The target here is an SRPBCC domain-containing protein from Arthrobacter, a member of a superfamily known for folds that enclose a ligand-binding cavity. The binder is a minibinder of 84 residues that was changed step by step, each mutation being tested on the best design found so far. Structures and binding outcomes alike were computed with a model; nothing was measured in the laboratory.

Target sequence: MADPVSPQGAENELLMVRDFPVPQQDVYEAWSDLAHATDWWGPEGFIVPPERVHIENRVGGTYRACMVNTLTGDELWWGGTLTDLEPPDRLVMTQEWQSPDGTPSSPETRISVDLAPHDGGTRMTFRQGPFTDRRDLDGHQSGWNSSFDRLSRYLVRHRGGR

Starting design: MRASRRPRSYEEQLEELEERLEELVDELDEEGDDESREEAEARIAREFLRLYREFKSGYSGFRPFDAFGYWDVLQRVLRRLARR

Predicted complex (target, then binder):
Amino acid sequence: MADPVSPQGAENELLMVRDFPVPQQDVYEAWSDLAHATDWWGPEGFIVPPERVHIENRVGGTYRACMVNTLTGDELWWGGTLTDLEPPDRLVMTQEWQSPDGTPSSPETRISVDLAPHDGGTRMTFRQGPFTDRRDLDGHQSGWNSSFDRLSRYLVRHRGGR
Amino acid sequence: MRASRRPRSYEEQLEELEERLEELVDELDEEGDDESREEAEARIAREFLRLYREFKSGYSGFRPFDAFGYWDVLQRVLRRLARR
Repeated sequence: MADPVSPQGAENELLMVRDFPVPQQDVYEAWSDLAHATDWWGPEGFIVPPERVHIENRVGGTYRACMVNTLTGDELWWGGTLTDLEPPDRLVMTQEWQSPDGTPSSPETRISVDLAPHDGGTRMTFRQGPFTDRRDLDGHQSGWNSSFDRLSRYLVRHRGGR
Repeated sequence: MRASRRPRSYEEQLEELEERLEELVDELDEEGDDESREEAEARIAREFLRLYREFKSGYSGFRPFDAFGYWDVLQRVLRRLARR
């Protein structure tokens, strides 16, 4: 039995559930193939320049990318390690924010993406944590909420078509 | 000068940002202009940038993902403008 996470500085886990009207394989590939992921990663108004993406697309491989805010010019670097690739059901990676030179600038978190059939499409259960405080969790949730809206549009446009 | 005043918290800055941007939206509505949506959005974006730069420079604990909170405020305001 897991204890609830305290909002006053206890570790928090972000949990988000989204349904997509496409097969699991399509959702899995949108996450696992970075050529596709750079089309939807980041909140609306951010872009991920392809020349700033590095990935070793295998278990144990590392990845790094940069998103650029189109209004402010802010550059947010992040990266991590792909720790589990179980198509079409699950992928797991670590994630941290980084300075431009690759030095970690935030604690590492673990991301898991679990996919299951749901109502003729796919239910994605996204988890990320632990976060050191509520502000970190809320900021990541805000970013992912917008990014998953982009993912939904991407999947419909490119794979499910319906 | 308010030398003894405590700096606003991150949450207070987000509230101020939203309030100021929505005041600008209200002013645009009251003017009754045929100003294009693009022109209105540009005015909102300029005020956002001014406030964002001020908050960022005055906020010693700024972290990269704090940007998402400020950005979310702007996007909510722009969505309200687009529905008019």

In the modelled complex, the starting design met the target through three helices and the loop between the second and third. Helix 2 laid Ala45, Phe48 and Leu49 against the target's Leu71, with Leu49 also reaching Thr72. Further along, Tyr52 touched Thr72 and Asp74 and hydrogen-bonded to Asp74, which also formed a salt bridge with the binder's Lys56. On helix 3, Phe68 sat among the target's Pro43, Phe46, Met67, Leu76, Trp97, Gly139 and Gly143, while Trp71 covered Gly45, Phe46, Asn69 and Leu71 and hydrogen-bonded to the backbone of Glu44. Phe65 lay against Trp97, Asp136 and His140. The target's Arg135 was met by Tyr10, Tyr59, the backbone of Gly61 and a salt bridge from Asp66. Arg63 paired with the target's Asp133 and Asp136 but also sat near Arg135, a like charge. This design was the first current lead.

Step 1 introduced the mutation Trp71Ile on helix 3. It is predicted to impair binding, so the current lead stayed as it was. Trp71 had touched Gly45, Phe46, Asn69 and Leu71 of the target, and its side chain had hydrogen-bonded to the backbone of Glu44. Ile71 kept only the contact with Phe46. The likely reason is size and polarity: isoleucine is smaller than tryptophan and has no side-chain group that can form a hydrogen bond.

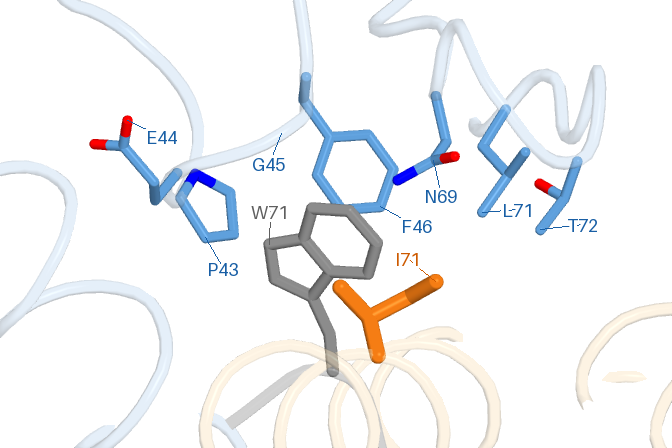
Trp71Ile, with the old side chain in gray, the new one in orange and target residues including Glu44, Phe46, Asn69 and Leu71 in blue. In every panel, a dashed line is a polar contact in that particular model; the text goes by what most predictions agree on, which may be fewer bonds.

Step 2 turned to helix 2 with the mutation Tyr52Trp. The change is predicted to destabilize the complex, and the lead was kept. Tyr52 had rested against the target's Thr72 and Asp74 and hydrogen-bonded to Asp74. Trp52 still lay against Thr72, but both interactions with Asp74 were gone. Another large aromatic ring was apparently no substitute for the tyrosine, perhaps because the hydrogen bond to the acidic residue mattered.

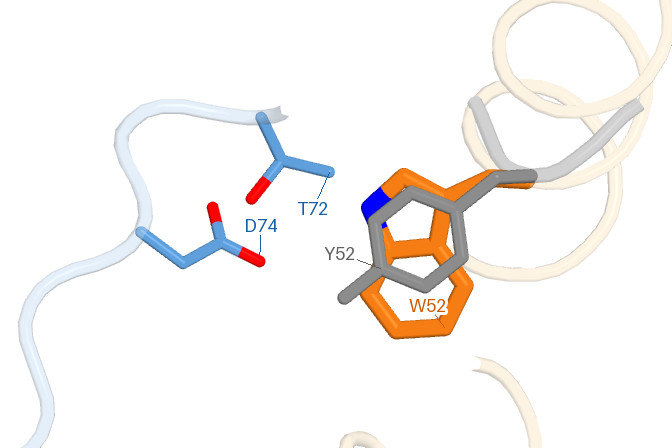
Tyr52Trp beside the target's Thr72 and Asp74.

Step 3 tested the mutation Phe48Leu, one helical turn before Tyr52. Binding is predicted to be impaired, and the lead did not change. Phe48 had covered the target's Leu71, whereas Leu48 held no lasting contact with the target. The effect spread to its neighbors: Ala45 lost its contact with Leu71, and Tyr52 no longer lay against Asp74. A plausible reading is that leucine, though also hydrophobic, was too small to fill the space left by the phenylalanine.

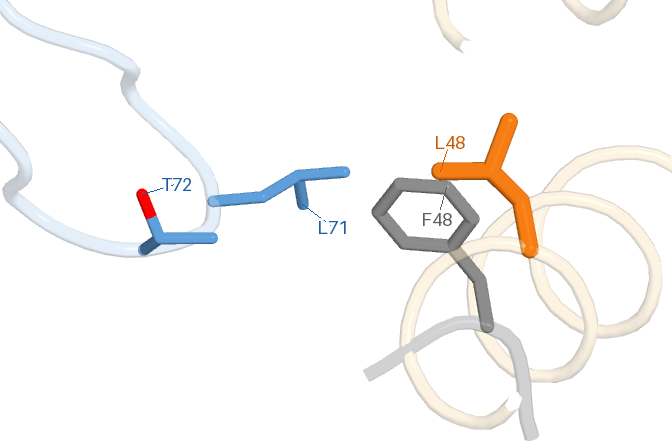
Phe48Leu near the target's Leu71 and Thr72.

Step 4 returned to position 52 with the mutation Tyr52Gly. It is predicted to destabilize the complex strongly, so the lead remained in place. Glycine has no side chain with which to replace the tyrosine's contacts with Thr72 and Asp74 or its hydrogen bond to Asp74. The model could not place this variant on the target with confidence, so its new contacts cannot be read. The loss of the whole side chain probably contributed to the result.

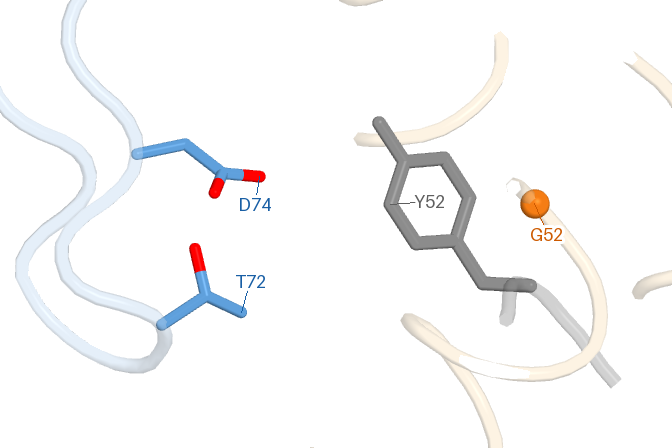
Tyr52Gly at the site of the target's Thr72 and Asp74.

Step 5 placed an acidic residue on helix 2 through the mutation Phe48Asp. A large loss of binding is predicted, and the design was not carried forward. In the lead, Phe48 covered the target's Leu71. With Asp48 the modelled placement was again too uncertain for contacts to be interpreted. Still, a small, charged side chain is an unlikely replacement for an aromatic one facing a hydrophobic leucine.

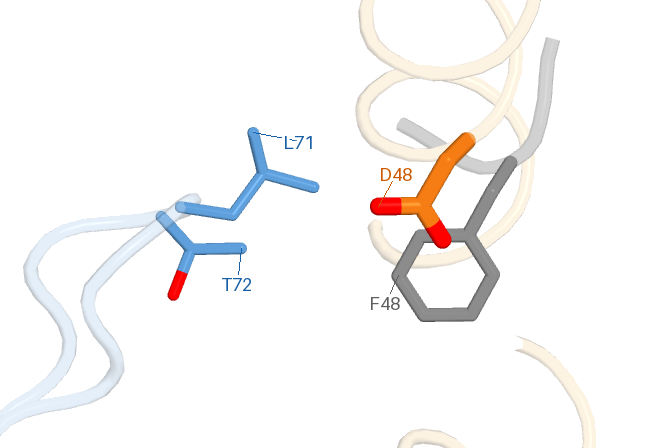
Phe48Asp facing the target's Leu71 and Thr72.

Step 6 enlarged a small residue on the same helix with the mutation Ala45Trp. The complex is predicted to be far less stable, and the lead stood. Trp45 did touch the target's Leu71, as Ala45 had. However, Phe48 and Leu49 both lost their own contacts with that leucine. The bulk of the tryptophan may have pushed its neighbors away, so that one contact was kept at the cost of two others.

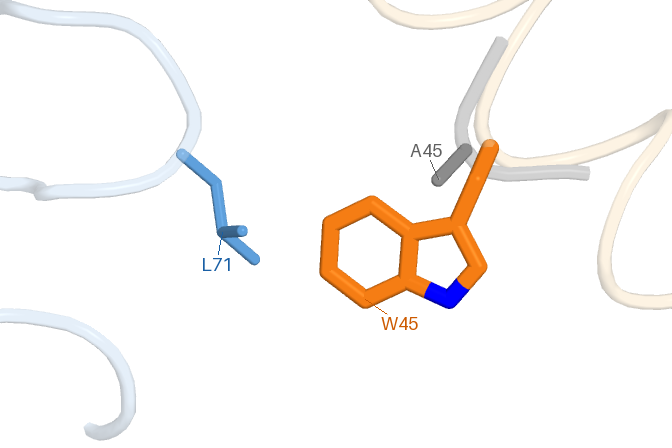
Ala45Trp at the target's Leu71.

Step 7 brought a positive charge to helix 2 with the mutation Tyr52Lys. It is predicted to impair binding severely, leaving the lead unchanged. Lys52 formed a salt bridge with the target's Asp74, but Lys56 lost the one it had made with the same residue. The tyrosine's contact with Thr72 disappeared as well. The new lysine therefore seems to have taken over an existing charge pairing rather than added one, while the aromatic ring was lost.

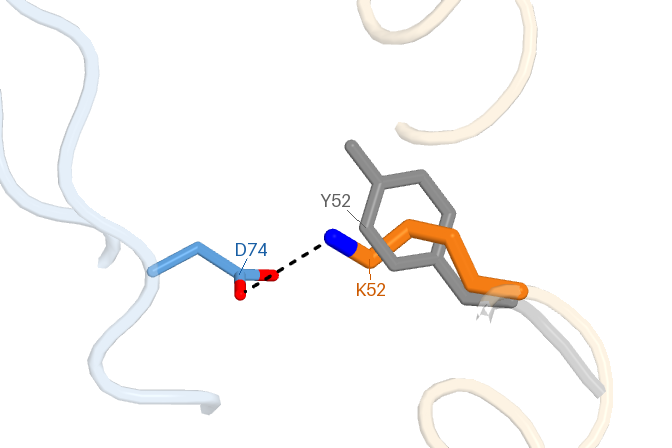
Tyr52Lys near the target's Asp74, with the old binder laid onto the new pose.

Step 8 moved to helix 3 and the mutation Gly69Arg. It is predicted to improve binding, and the design carrying Arg69 became the current lead. Gly69 had made no lasting contact with the target. Arg69 reached Asp138 and Gly139 and formed a salt bridge with Asp138. The gain fits simple charge pairing: a positive side chain now met an acidic target residue that the binder had previously left unpaired.

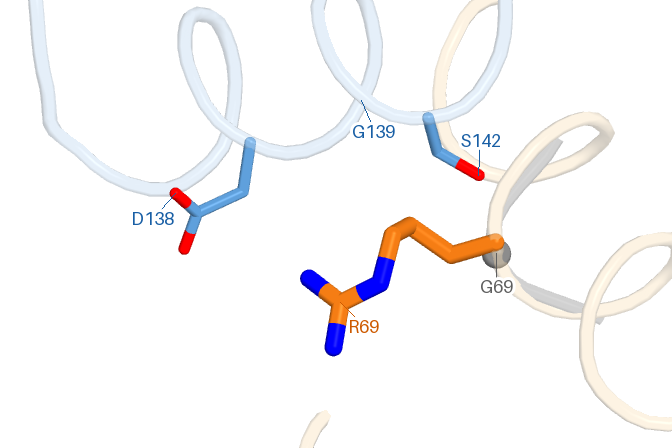
Gly69Arg beside the target's Asp138, Gly139 and Ser142.

Step 9 kept Arg69 and added the mutation Tyr10Asp on helix 1. Predicted binding was essentially unchanged, and the lead was retained without it. Tyr10 had lain against the target's Arg135; Asp10 stayed in touch with it and added a salt bridge. Meanwhile, Arg69 lost its salt bridge with Asp138 and came close to Arg135, a residue of the same charge. The benefit of one new charge pair may have been offset by the loss of another.

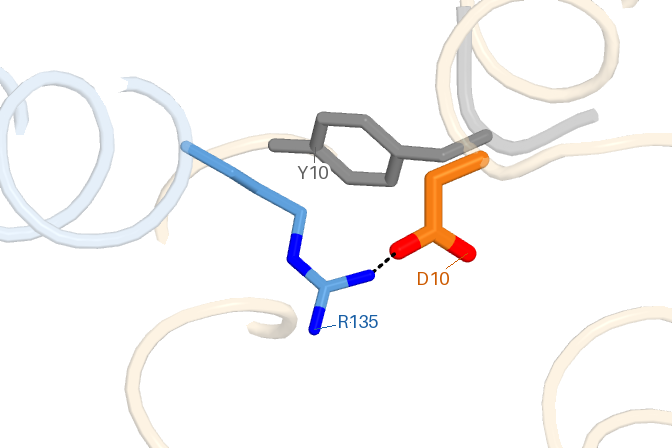
Tyr10Asp at the target's Arg135.

Step 10 tested the mutation Phe48Glu on helix 2. The complex is predicted to be strongly destabilized, so the lead was not replaced. Glu48 still touched the target's Leu71, but Ala45 no longer did. On helix 3, Arg69 lost its salt bridge with Asp138, and Trp71 let go of Asn69 while gaining a contact with Glu44. Pro64 also gained one with Leu76. The negative charge was probably a poor match for Leu71, even though the side chain was long enough to reach it.

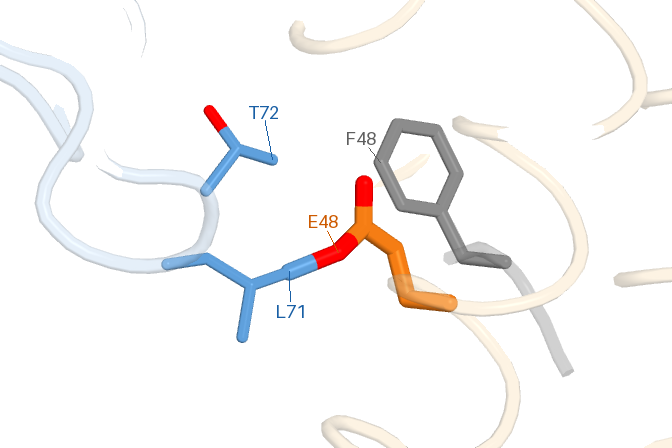
Phe48Glu near the target's Leu71 and Thr72.

Step 11 exchanged one basic residue for another in the loop before helix 3, with the mutation Arg63Lys. The predicted effect was negligible, and the lead kept its arginine. Arg63 had formed salt bridges with the target's Asp133 and Asp136 while lying against Arg135, whose charge it shares. Lys63 made neither salt bridge and only grazed Arg135. Favorable and unfavorable charge interactions may have weakened together, leaving little net change.

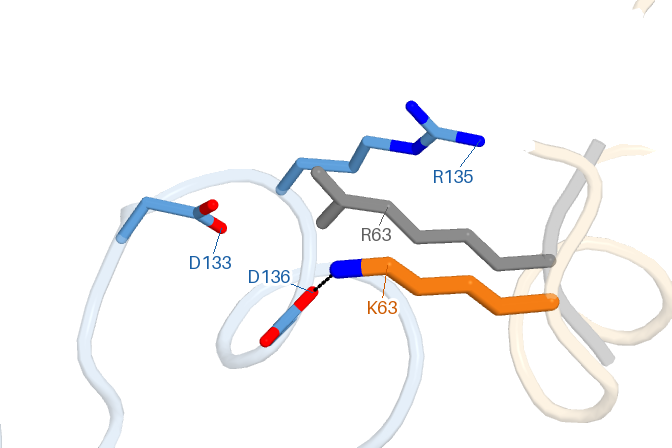
Arg63Lys among the target's Asp133, Arg135 and Asp136.

Step 12 changed a residue further along helix 3 with the mutation Leu74Glu. This is predicted to destabilize the complex, and the lead was kept. Leu74 had made only a faint contact with the target's Leu71, and Glu74 made no lasting one. So small a loss does not clearly explain the result, and the contacts offer no other cause.

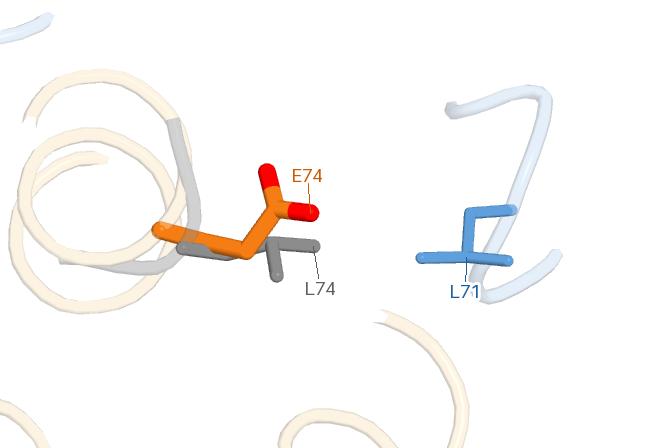
Leu74Glu near the target's Leu71.

Step 13 introduced the mutation Tyr59Asp in the loop between helices 2 and 3. It is predicted to stabilize the complex, and the current lead now carried Asp59 together with Arg69. Tyr59 had touched the target's Arg135 and hydrogen-bonded to it. Asp59 replaced those interactions with a salt bridge, and Asp66, already paired with Arg135, settled more closely against it. The backbone hydrogen bond from Gly61 to Arg135 was lost. Opposite charges facing each other are the likeliest source of the improvement.

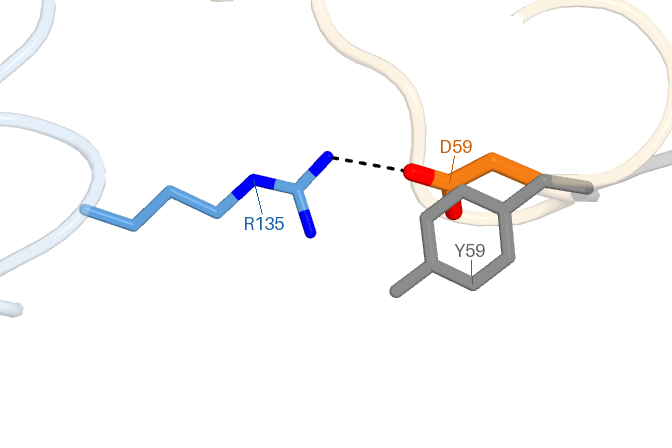
Tyr59Asp facing the target's Arg135.

Step 14 replaced an aromatic residue near the start of helix 3 through the mutation Phe65Thr. Binding is predicted to improve, and Thr65 joined Arg69 and Asp59 in the current lead. Phe65 had lain against the target's Trp97, Asp136 and His140. Thr65 stayed in contact with Trp97 and His140 and exchanged Asp136 for Gly139. Elsewhere, Arg63 lost its salt bridge with Asp136, and Asp66 lost its closer contact with Arg135 but kept the salt bridge. These changes do not readily account for the gain. They show only that the smaller, more polar side chain could still meet much of the same surface.

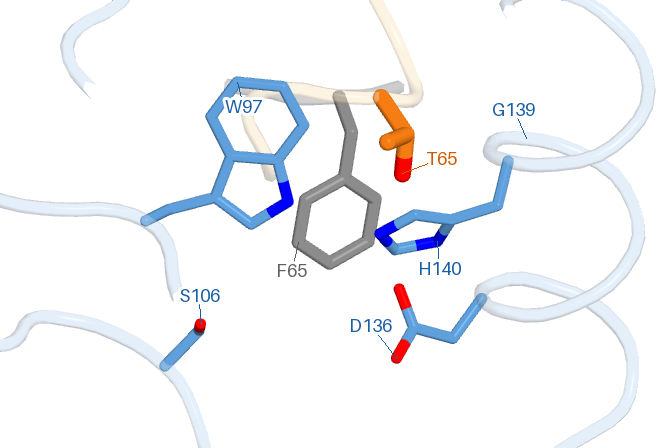
Phe65Thr near target residues including Trp97, Asp136, Gly139 and His140.

Step 15 put a larger hydrophobic residue on helix 3 with the mutation Ala67Leu. It is predicted to leave binding about where it was, so the lead kept its alanine. Ala67 had only brushed the target's Asp74 and Leu76. Leu67 made firmer contact with Phe46 and Asp74, and Pro64 gained a contact with Leu76. The added contact brought no clear benefit, perhaps because part of it set a hydrophobic side chain against the charged Asp74.

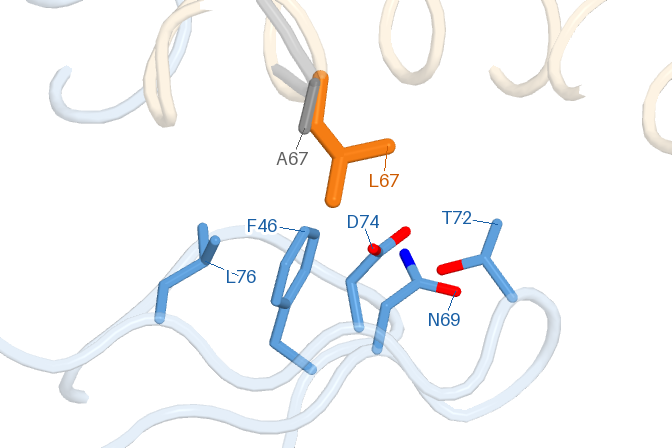
Ala67Leu near target residues including Phe46, Asp74 and Leu76.

Step 16 repeated the mutation Phe48Leu, now in the lead containing Arg69, Asp59 and Thr65. It is again predicted to impair binding, and the lead kept Phe48. This time Leu48 did hold on to the target's Leu71, and Tyr52 moved against that residue too. In exchange, Tyr52 lost both its hydrogen bond and its other contact with Asp74, and Ala45 lost Leu71. Ser60 and Gly61 gained backbone hydrogen bonds to Arg135, evidently without making up the difference. The smaller leucine again seems to have supported its neighbors less well than phenylalanine.

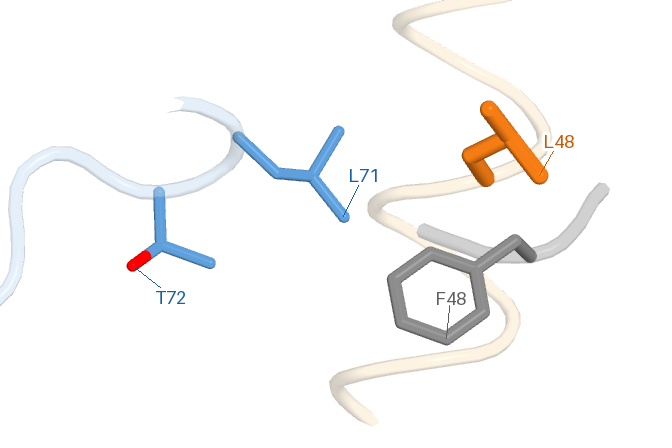
Phe48Leu in the later lead, near the target's Leu71 and Thr72.

With that, the series ended. The best design overall was the lead from step 14, which differs from the start by Gly69Arg, Tyr59Asp and Phe65Thr. Its binding is predicted to be far better than that of the starting design, and its modelled interface is confident.

Final design: MRASRRPRSYEEQLEELEERLEELVDELDEEGDDESREEAEARIAREFLRLYREFKSGDSGFRPTDAFRYWDVLQRVLRRLARR

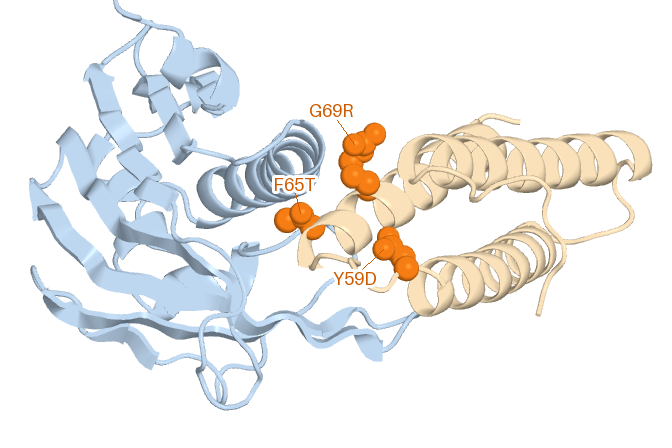
The whole final complex, with the target in pale blue, the binder in pale orange and the mutated side chains at positions 59, 65 and 69 as orange spheres.

Taken together, the predictions favor a binder that matches two different kinds of surface on this target. Around the target's Leu71 and Thr72, helix 2 should stay hydrophobic and well fitted. Phenylalanine was preferred at position 48 over leucine, aspartate and glutamate, and position 45 did better with small alanine than with bulky tryptophan. Position 52 favors tyrosine, which can touch Thr72 and also hydrogen-bond to Asp74; tryptophan, glycine and lysine all fared worse. On helix 3, Trp71 appears valuable for its broad contact and its hydrogen bond to the backbone of Glu44, although isoleucine was the only alternative tried. Phe68 has the widest set of hydrophobic contacts, but it was never varied, so its importance is inferred from the model alone.

The charged rim calls for opposite charges. An arginine at position 69 suits the target's Asp138, and an aspartate at position 59 suits Arg135. Extra charge is not automatically helpful, however: Asp10 also paired with Arg135 without a predicted gain, and Lys52 merely displaced the pairing made by Lys56. Threonine is favored over phenylalanine at position 65, for reasons the contacts leave open. Positions 10, 63 and 67 tolerated the single change tried at each, while glutamate at position 74 is best avoided. Above all, the predictions advise against placing acidic residues opposite Leu71, crowding that patch with bulk, or giving up the tyrosine that links it to Asp74.